# Designing a minibinder against cod profilin

The surface this binder covers on profilin from Gadus (cod) runs from a few beta strands and a neighboring acidic loop onto an alpha helix. The binder is a 77-residue minibinder that lays its first helix across this patch.

Target sequence: MLYSATTAPIIYDPLNMSWTQYIDQLMGTDESVTEDAAIVAYADNGESVWAAHSTFKQITAAEVKRLVSTDRSTLFTDGLMLGGQKCRVILDNLYKEDASVNLMTKDGNTIVVCKAKTVLVILKGRKSIHGRQLLPQTIKIAEYLISAGY

Starting binder: SLAELYRLLAEQAEWRVVVLSTKMENLAPRIAASGDEEAAREYEKLKKELAVYEELARYYEAKEAEEEKKKKKKGKN

Predicted complex (target, then binder):
């Protein structure tokens, strides 16, 4: 009946939330706005999805490695993949003060990425939703995780 | 084109405005609850930056609109 040692990490934060609860917070109460969300590790423990809502569960280590690569020179020309979805880069501030990326899928869905210390917080909007609409919630969760040491 | 350049600059400024305003909203409870002096200094720094980027966003939006009008008047239509 106890959680296994390999289950979701135990994280001290002001709200004492599980990783799945962070996904629920990202998705919010209006699924006409949000389509998918993920929290993915990118630092010393390897690249992996810690939690996700739907298709983002399929995000691969290689996809994360490309997204966080310090060599940003081909991102605007070649794009990237997330959960098997081809994305073009609209705005790349991942290693700048804004610590964020705006992407657009081939189908016209916006994706916002915010960088915490060891994880990325990723939120995908429904069609016609602008990245700036997603950005406040994505930043909020990323900042909570930073304050908790992530 | 010049209009496209101004659109891109506007988008960068608009993105920055949302980042700054969100960070300020996140700091406010810390200031109110505990009088966190570091948070208050950061809030005031962000507020000054926000005003700058709000003005830049309006400026670039206006410049883009000016260039679109020039294209309509100059174009063979």
């Amino acid at each position: 009946m106890l959680y296994s040692a390999t289950t979701a990490p135990i994280i001290y934060d002001p709200l004492n939330m599980s990783w799945t609860q962070y996904i629920d917070q990202l998705m919010g109460t209006d699924e006409s706005v949000t389509e998918d969300a993920a929290i993915v590790a990118y630092a010393d423990n390897g690249e992996s999805v810690w939690a996700a809502h739907s298709t983002f569960k399929q995000i691969t280590a290689a996809e994360v490695k490309r997204l966080v690569s310090t060599d940003r020179s081909t991102l605007f020309t070649d794009g990237l993949m997330l959960g098997g979805q081809k994305c073009r880069v609209i705005l790349d501030n991942l290693y700048k003060e804004d610590a964020s990326v705006n992407l657009m899928t081939k189908d016209g869905n916006t994706i916002v990425v915010c960088k915490a210390k060891t994880v990325l917080v990723i939120l995908k909007g429904r069609k016609s939703i602008h990245g700036r609409q997603l950005l406040p919630q994505t930043i909020k969760i990323a900042e909570y995780l930073i304050s908790a040491g992530y | 084109s010049l209009a496209e350049l101004y659109r891109l600059l506007a988008e960068q400024a608009e993105w920055r405005v949302v980042v700054l305003s969100t960070k300020m909203e996140n700091l406010a409870p810390r200031i109110a609850a505990s009088g966190d002096e570091e948070a208050a200094r950061e809030y005031e720094k962000l507020k000054k930056e926000l005003a700058v980027y709000e003005e830049l966003a309006r400026y670039y939006e206006a410049k883009e609109a000016e260039e679109e009008k020039k294209k309509k008047k100059k174009g063979k239509n």

All structures and outcomes here are computed, and none has been confirmed by experiment.

At the start, the binder's Trp15 sits among the target's Leu91, Asn102, Val112, Gly131, Arg132 and Leu135 and hydrogen-bonds to Ser100. Binder Arg16 pairs with the loop's Glu97 and Asp98, while Val18, Val19 and Thr22 lie along the target helix. Each variant is compared with the parent sequence, meaning the best design so far. Mutations always refer to the binder.

## Along the target helix and acidic loop

Carrying E14S, N26L and R58A, the binder is predicted to attach more firmly. Leu26 trades a hydrogen bond to the target's Glu143 for packing against Lys140 and Glu143, whose carbon stems plausibly suit a nonpolar partner. Ser14 still touches target Arg132, without the old salt bridge, and position 58 is outside the interface. Binder Thr22 and Glu25 also pick up Lys140, while Lys23 loses its salt bridge to Glu143. Credit can't be divided, and all three mutations enter the parent sequence.

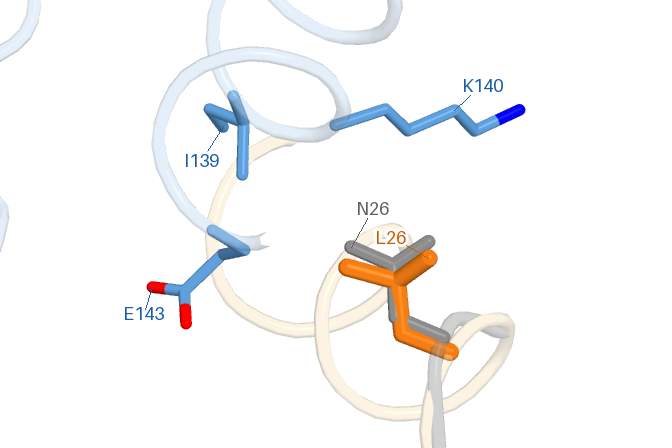
N26L beside target Ile139, Lys140 and Glu143, with the old side chain gray, the new one orange and target residues blue. Throughout, dashed lines are the polar contacts of just the one model drawn; only those that persist from model to model count as bonds in the text.

For predicted binding, E11M, R16I, V19N and E25D together are very detrimental. Ile16 cannot keep the salt bridges to the target's Glu97 and Asp98, and the shorter Asp25 no longer reaches Lys140. Asn19 gains a hydrogen bond to the Asp98 backbone but leaves Leu135, and Met11 stays peripheral. The lost charge pairs are a likely cost.

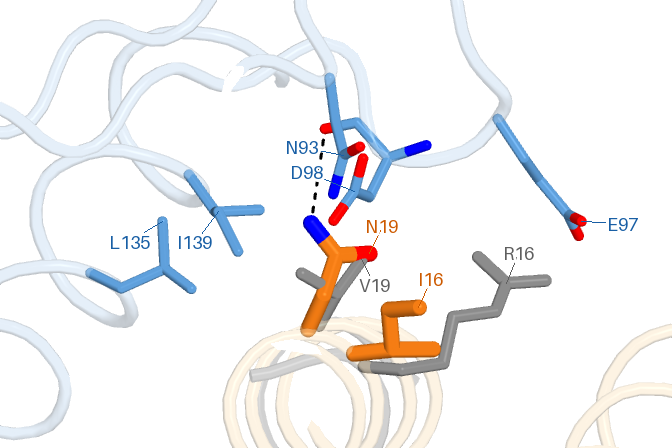
V19N and R16I near target Asn93, Glu97, Asp98, Leu135 and Ile139.

V19T, R30K, A51P and K71E leave the modelled complex about as stable as before. Threonine, similar in shape to valine, keeps the target's Asp98 and Ile139 but gives up Leu135, and binder Lys23 regains its pairing with Glu143. The other sites lie off the interface. The parent sequence stays.

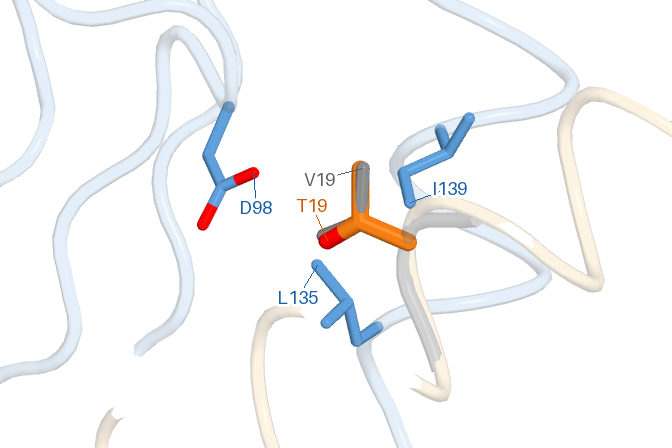
V19T with target Asp98, Leu135 and Ile139.

## Between the strands and the helix

In the presence of W15H, K23R and L26M, predicted binding appears greatly diminished. His15 keeps the hydrogen bond to target Ser100, but its smaller ring loses Asn102, Val112, Gly131 and Arg132. Arg23 bonds to Glu143 and the Glu97 backbone, and Met26 packs much as leucine does, so the underfilled tryptophan pocket is the main suspect.

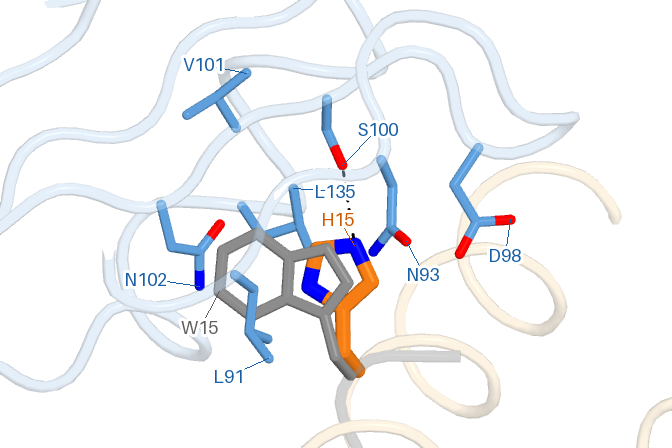
W15H among target residues including Leu91, Ser100, Asn102 and Leu135.

Predicted affinity for the E11Y, W15H, E25M and L26R variant goes down sharply. The binder shifts, and Tyr11, replacing a peripheral glutamate, takes over much of the tryptophan's pocket while His15 moves toward target Ile139. Arg26 pairs with Glu143, but Met25 loses Lys140 and binder Arg16 loses its salt bridge to Asp98. Refilling the pocket from another position apparently doesn't compensate.

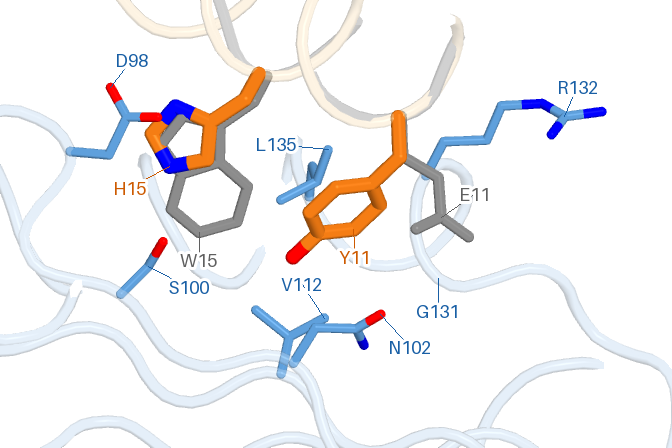
W15H and E11Y near target Ser100, Val112, Arg132 and Leu135, with the old binder laid onto the new pose.

The computed verdict on E11Q, S14E and E25Q is essentially unchanged binding. Glu14 restores the salt bridge to the target's Arg132, Gln25 gives up the one to Lys140, and Gln11 only grazes the strands, like the glutamate before it. The changes may cancel, or neither pair may matter much. None is kept.

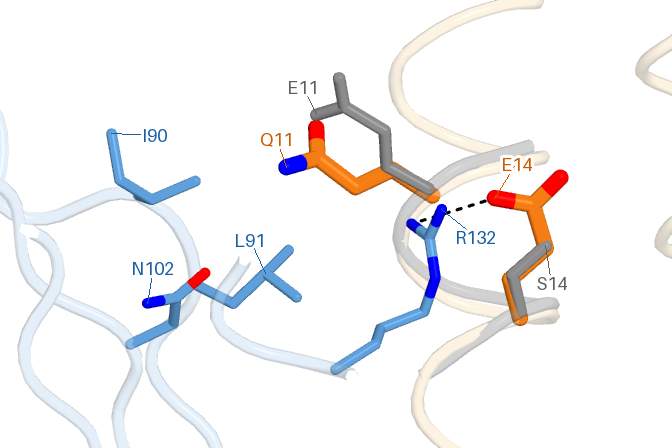
E11Q and S14E near target Ile90, Leu91, Asn102 and Arg132.

With W15F, R16M and T22I, the binder is expected to attach far less firmly. Phe15 occupies most of the pocket but has no ring NH to offer target Ser100. Met16 touches Leu91 and Asp98 without the salt bridges, and Ile22 swaps Lys140 for Leu135. Nonpolar packing seems a poor substitute for the lost polar bonds.

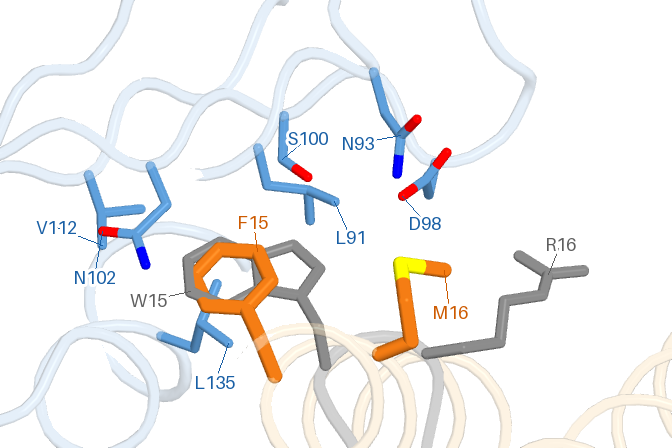
W15F and R16M near target residues including Leu91, Asp98, Ser100 and Leu135.

## The edges of the patch

The combination of E11L, V19T, P29A and R30K is beneficial for predicted binding. Leu11 rests against the target's Leu91, which glutamate only brushed, and binder Ser14 gains a hydrogen bond to Arg132. Thr19 again keeps Asp98 and Ile139 while leaving Leu135. Positions 29 and 30 make no lasting target contact, though removing a proline may steady the binder helix. V19T and R30K already appeared in a neutral variant, so I suspect Leu11 or Ala29. This becomes the parent sequence.

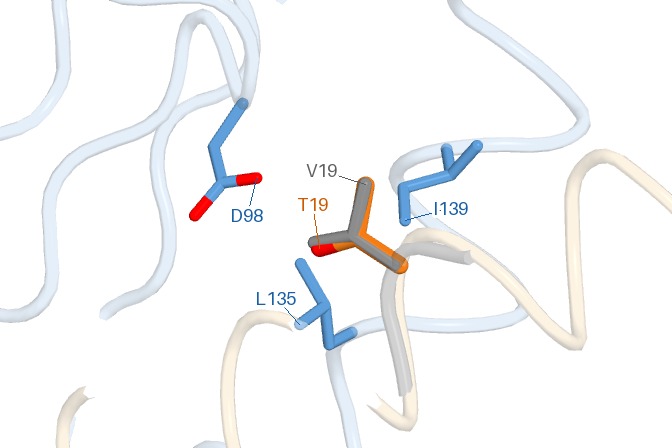
V19T shown against target Asp98, Leu135 and Ile139.

Q12H, R16E, T19D and E25N strongly destabilize the predicted complex. No reliable binding mode emerges, so there are no new contacts to read. In the parent sequence, Gln12 hydrogen-bonds to target Asn93, Glu25 pairs with Lys140, and Arg16 and Thr19 face the acidic loop. Putting two acids by that loop plausibly causes repulsion.

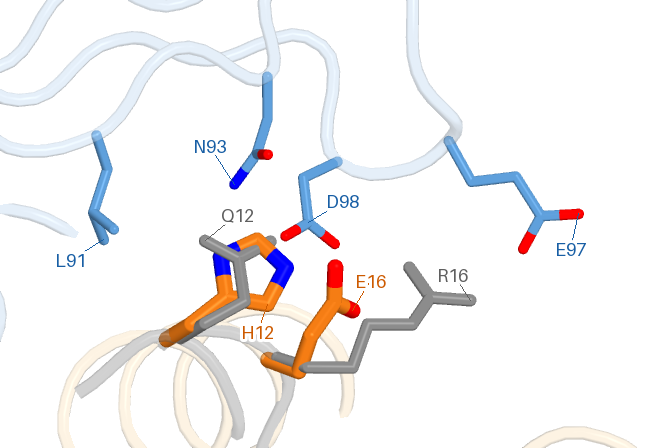
Q12H and R16E near target Leu91, Asn93, Glu97 and Asp98, with the variant laid onto the parent's pose.

With S14A, K23V and E25D present, modelled binding appears much weaker. The old side chains bond to the target's Arg132, Glu143 and Lys140, respectively. None of the replacements holds a steady contact, and the binder shifts, perhaps because several peripheral tethers go at once.

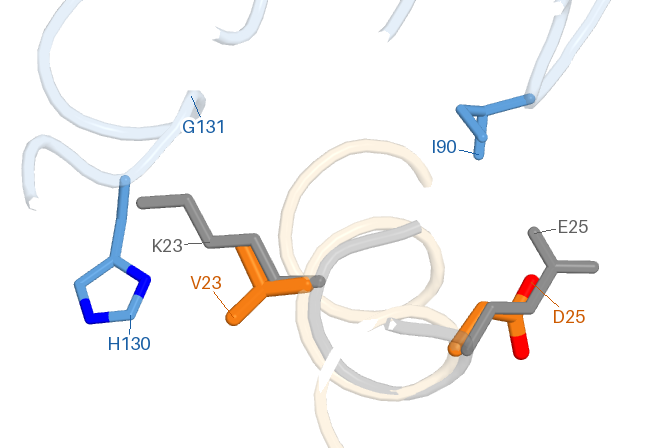
K23V and E25D, with target Ile90, His130 and Gly131 drawn and the old binder laid onto the new pose.

## The pocket and its neighbors

Predicted affinity falls steeply for L11F, W15A, R16E and T19R. Ala15 retains only target Leu135, and Phe11 extends from Leu91 into the vacated pocket as the binder shifts. Glu16 puts a negative charge near Asp98 in place of the salt bridges, and Arg19 leaves Asp98 and Ile139 for Glu143. Again, a ring at 11 doesn't rescue a variant lacking Trp15.

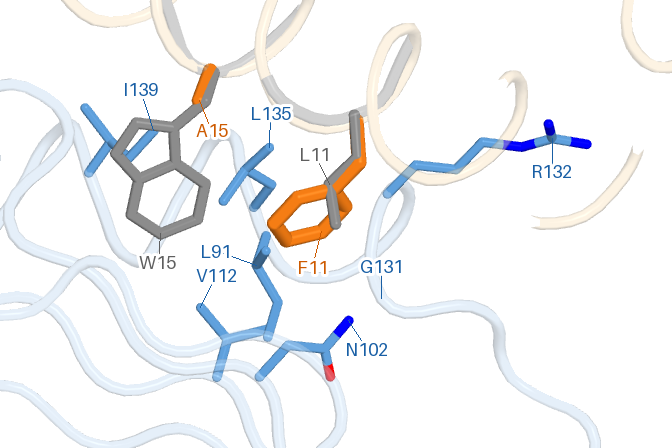
W15A and L11F near target residues including Leu91, Val112, Arg132 and Leu135, with the old binder laid onto the new pose.

For L11V, W15F, R16K and T19Q, the predicted verdict is greatly reduced binding. Phe15 keeps the pocket packing but loses the hydrogen bond to target Ser100, which Gln19 picks up. Lys16 pairs with Asp98 but not Glu97, and the shorter Val11 hardly reaches Leu91. Binder Gln12 and Ser14 also lose their hydrogen bonds. These conservative-looking losses may add up.

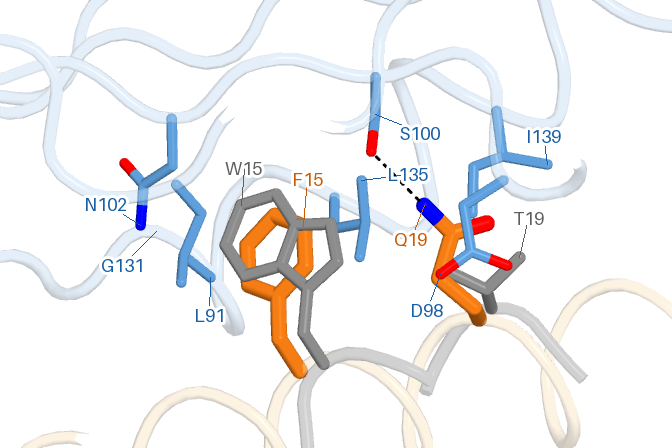
W15F and T19Q near target residues including Asp98, Ser100, Leu135 and Ile139.

## The helical face and its rim

Carrying L11E, S14E, L26N and K30R, all reversions to starting residues, the binder is predicted to hold less firmly. Glu11 leaves the target's Leu91, and Asn26 exchanges packing on Lys140 and Glu143 for a hydrogen bond to Glu143. Arg30 is off the interface. Glu14's restored salt bridge to Arg132 doesn't make up the difference, which suggests that one or both leucines help.

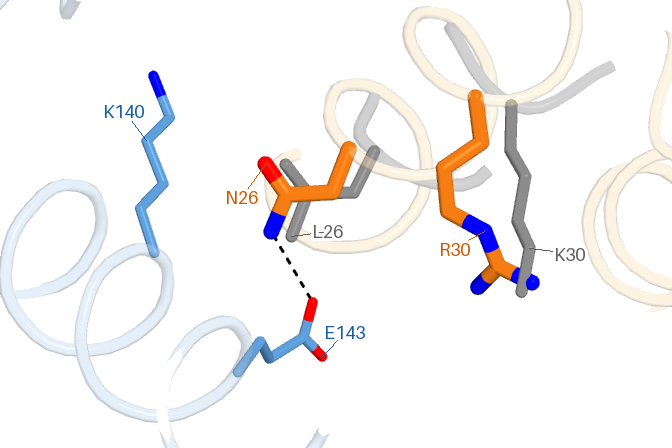
L26N and K30R, with target Lys140 and Glu143.

For expected binding, V17I, T19V, L26N and A33E are highly detrimental. Val19 regains target Leu135, and positions 17 and 33 stay clear of the target. Asn26 again swaps packing for a hydrogen bond to Glu143, and this time binder Thr22 and Glu25 also lose Lys140. That points toward position 26, though the contacts don't fully explain so large a drop.

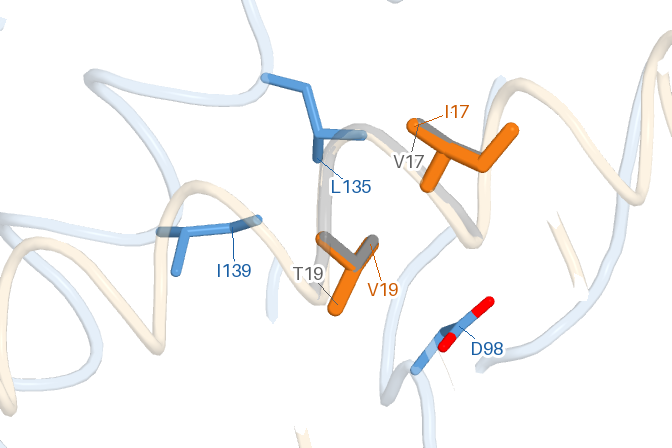
T19V and V17I, with target Asp98, Leu135 and Ile139.

S14N, K23A and E25R severely destabilize the computed complex, leaving no dependable pose. Ser14's hydrogen bond to target Arg132 may not suit asparagine, Ala23 cannot replace lysine's salt bridge to Glu143, and Arg25 would bring a positive charge toward Lys140. These explanations are inferred from the parent structure.

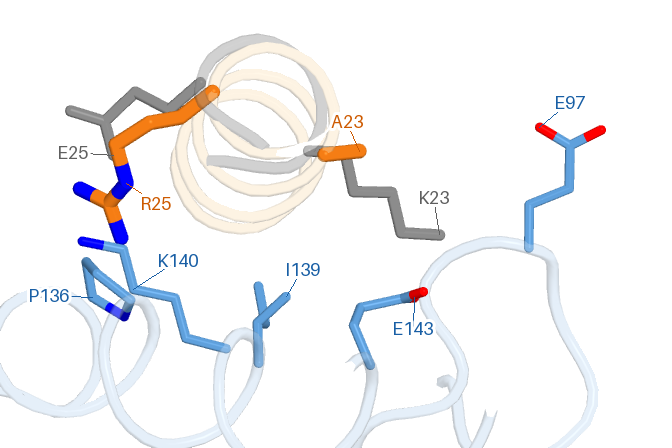
E25R and K23A near target residues including Glu97, Lys140 and Glu143, with the variant laid onto the parent's pose.

In the presence of L11K, K23R and E25Q, predicted binding appears unaffected. Lys11 still packs against target Leu91, presumably through its carbon chain. Arg23 keeps the Glu143 salt bridge and adds hydrogen bonds to the backbone of Glu97 and Asp98, while Gln25 again gives up the Lys140 pairing. The parent sequence is retained.

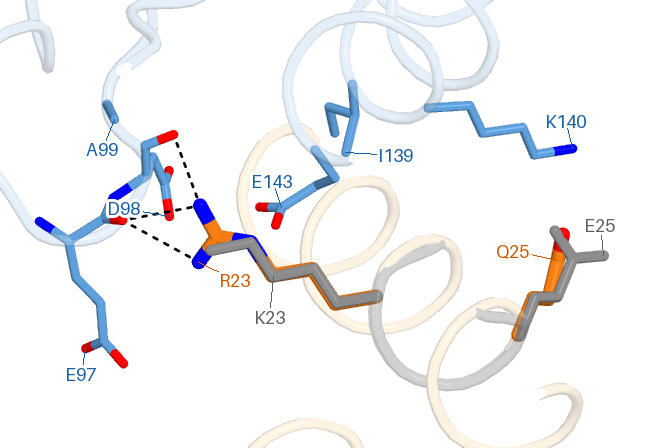
K23R and E25Q near target residues including Glu97, Asp98, Lys140 and Glu143.

Predicted affinity for W15S, R16L and T22F drops heavily, and no credible pose is found. Serine is too small to fill the tryptophan pocket, leucine cannot pair with the acidic loop, and phenylalanine may crowd the spot where Thr22 meets the target's Pro136, Ile139 and Lys140.

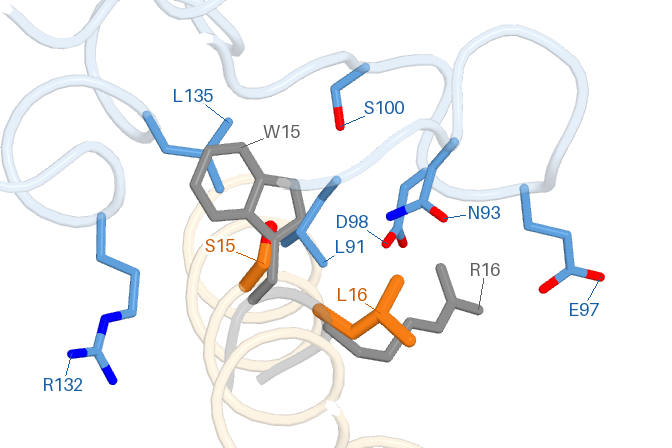
W15S and R16L near target residues including Leu91, Glu97, Asp98 and Ser100, with the variant laid onto the parent's pose.

## The whole interface

The best design carries E11L, E14S, V19T, N26L, P29A, R30K and R58A. It is predicted to bind far better than the starting binder, and its interface is modelled with confidence.

Final sequence: SLAELYRLLALQASWRVVTLSTKMELLAAKIAASGDEEAAREYEKLKKELAVYEELAAYYEAKEAEEEKKKKKKGKN

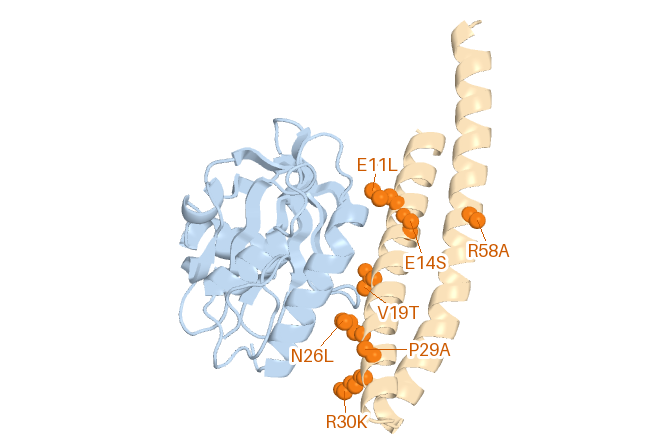
The final complex, with the target pale blue, the binder pale orange and the side chains that differ from the start as orange spheres.

The predictions favor a binder helix anchored by Trp15, which both fills the pocket and hydrogen-bonds to target Ser100, with Arg16 facing the acidic loop. Every variant replacing either fares much worse, although always with other mutations present. Along the target helix, the favored designs keep compact side chains: Val18, valine or threonine at 19, and Thr22.

At the edges, the models prefer leucine at 26 against target Lys140 and Glu143, and leucine or lysine at 11 against Leu91. Lysine or arginine suits 23, serine or glutamate suits 14, and glutamate or glutamine suits 25. They argue against shrinking Trp15, relying on a ring at 11 to replace it, placing acids at 16 or 19, or putting aspartate or arginine at 25.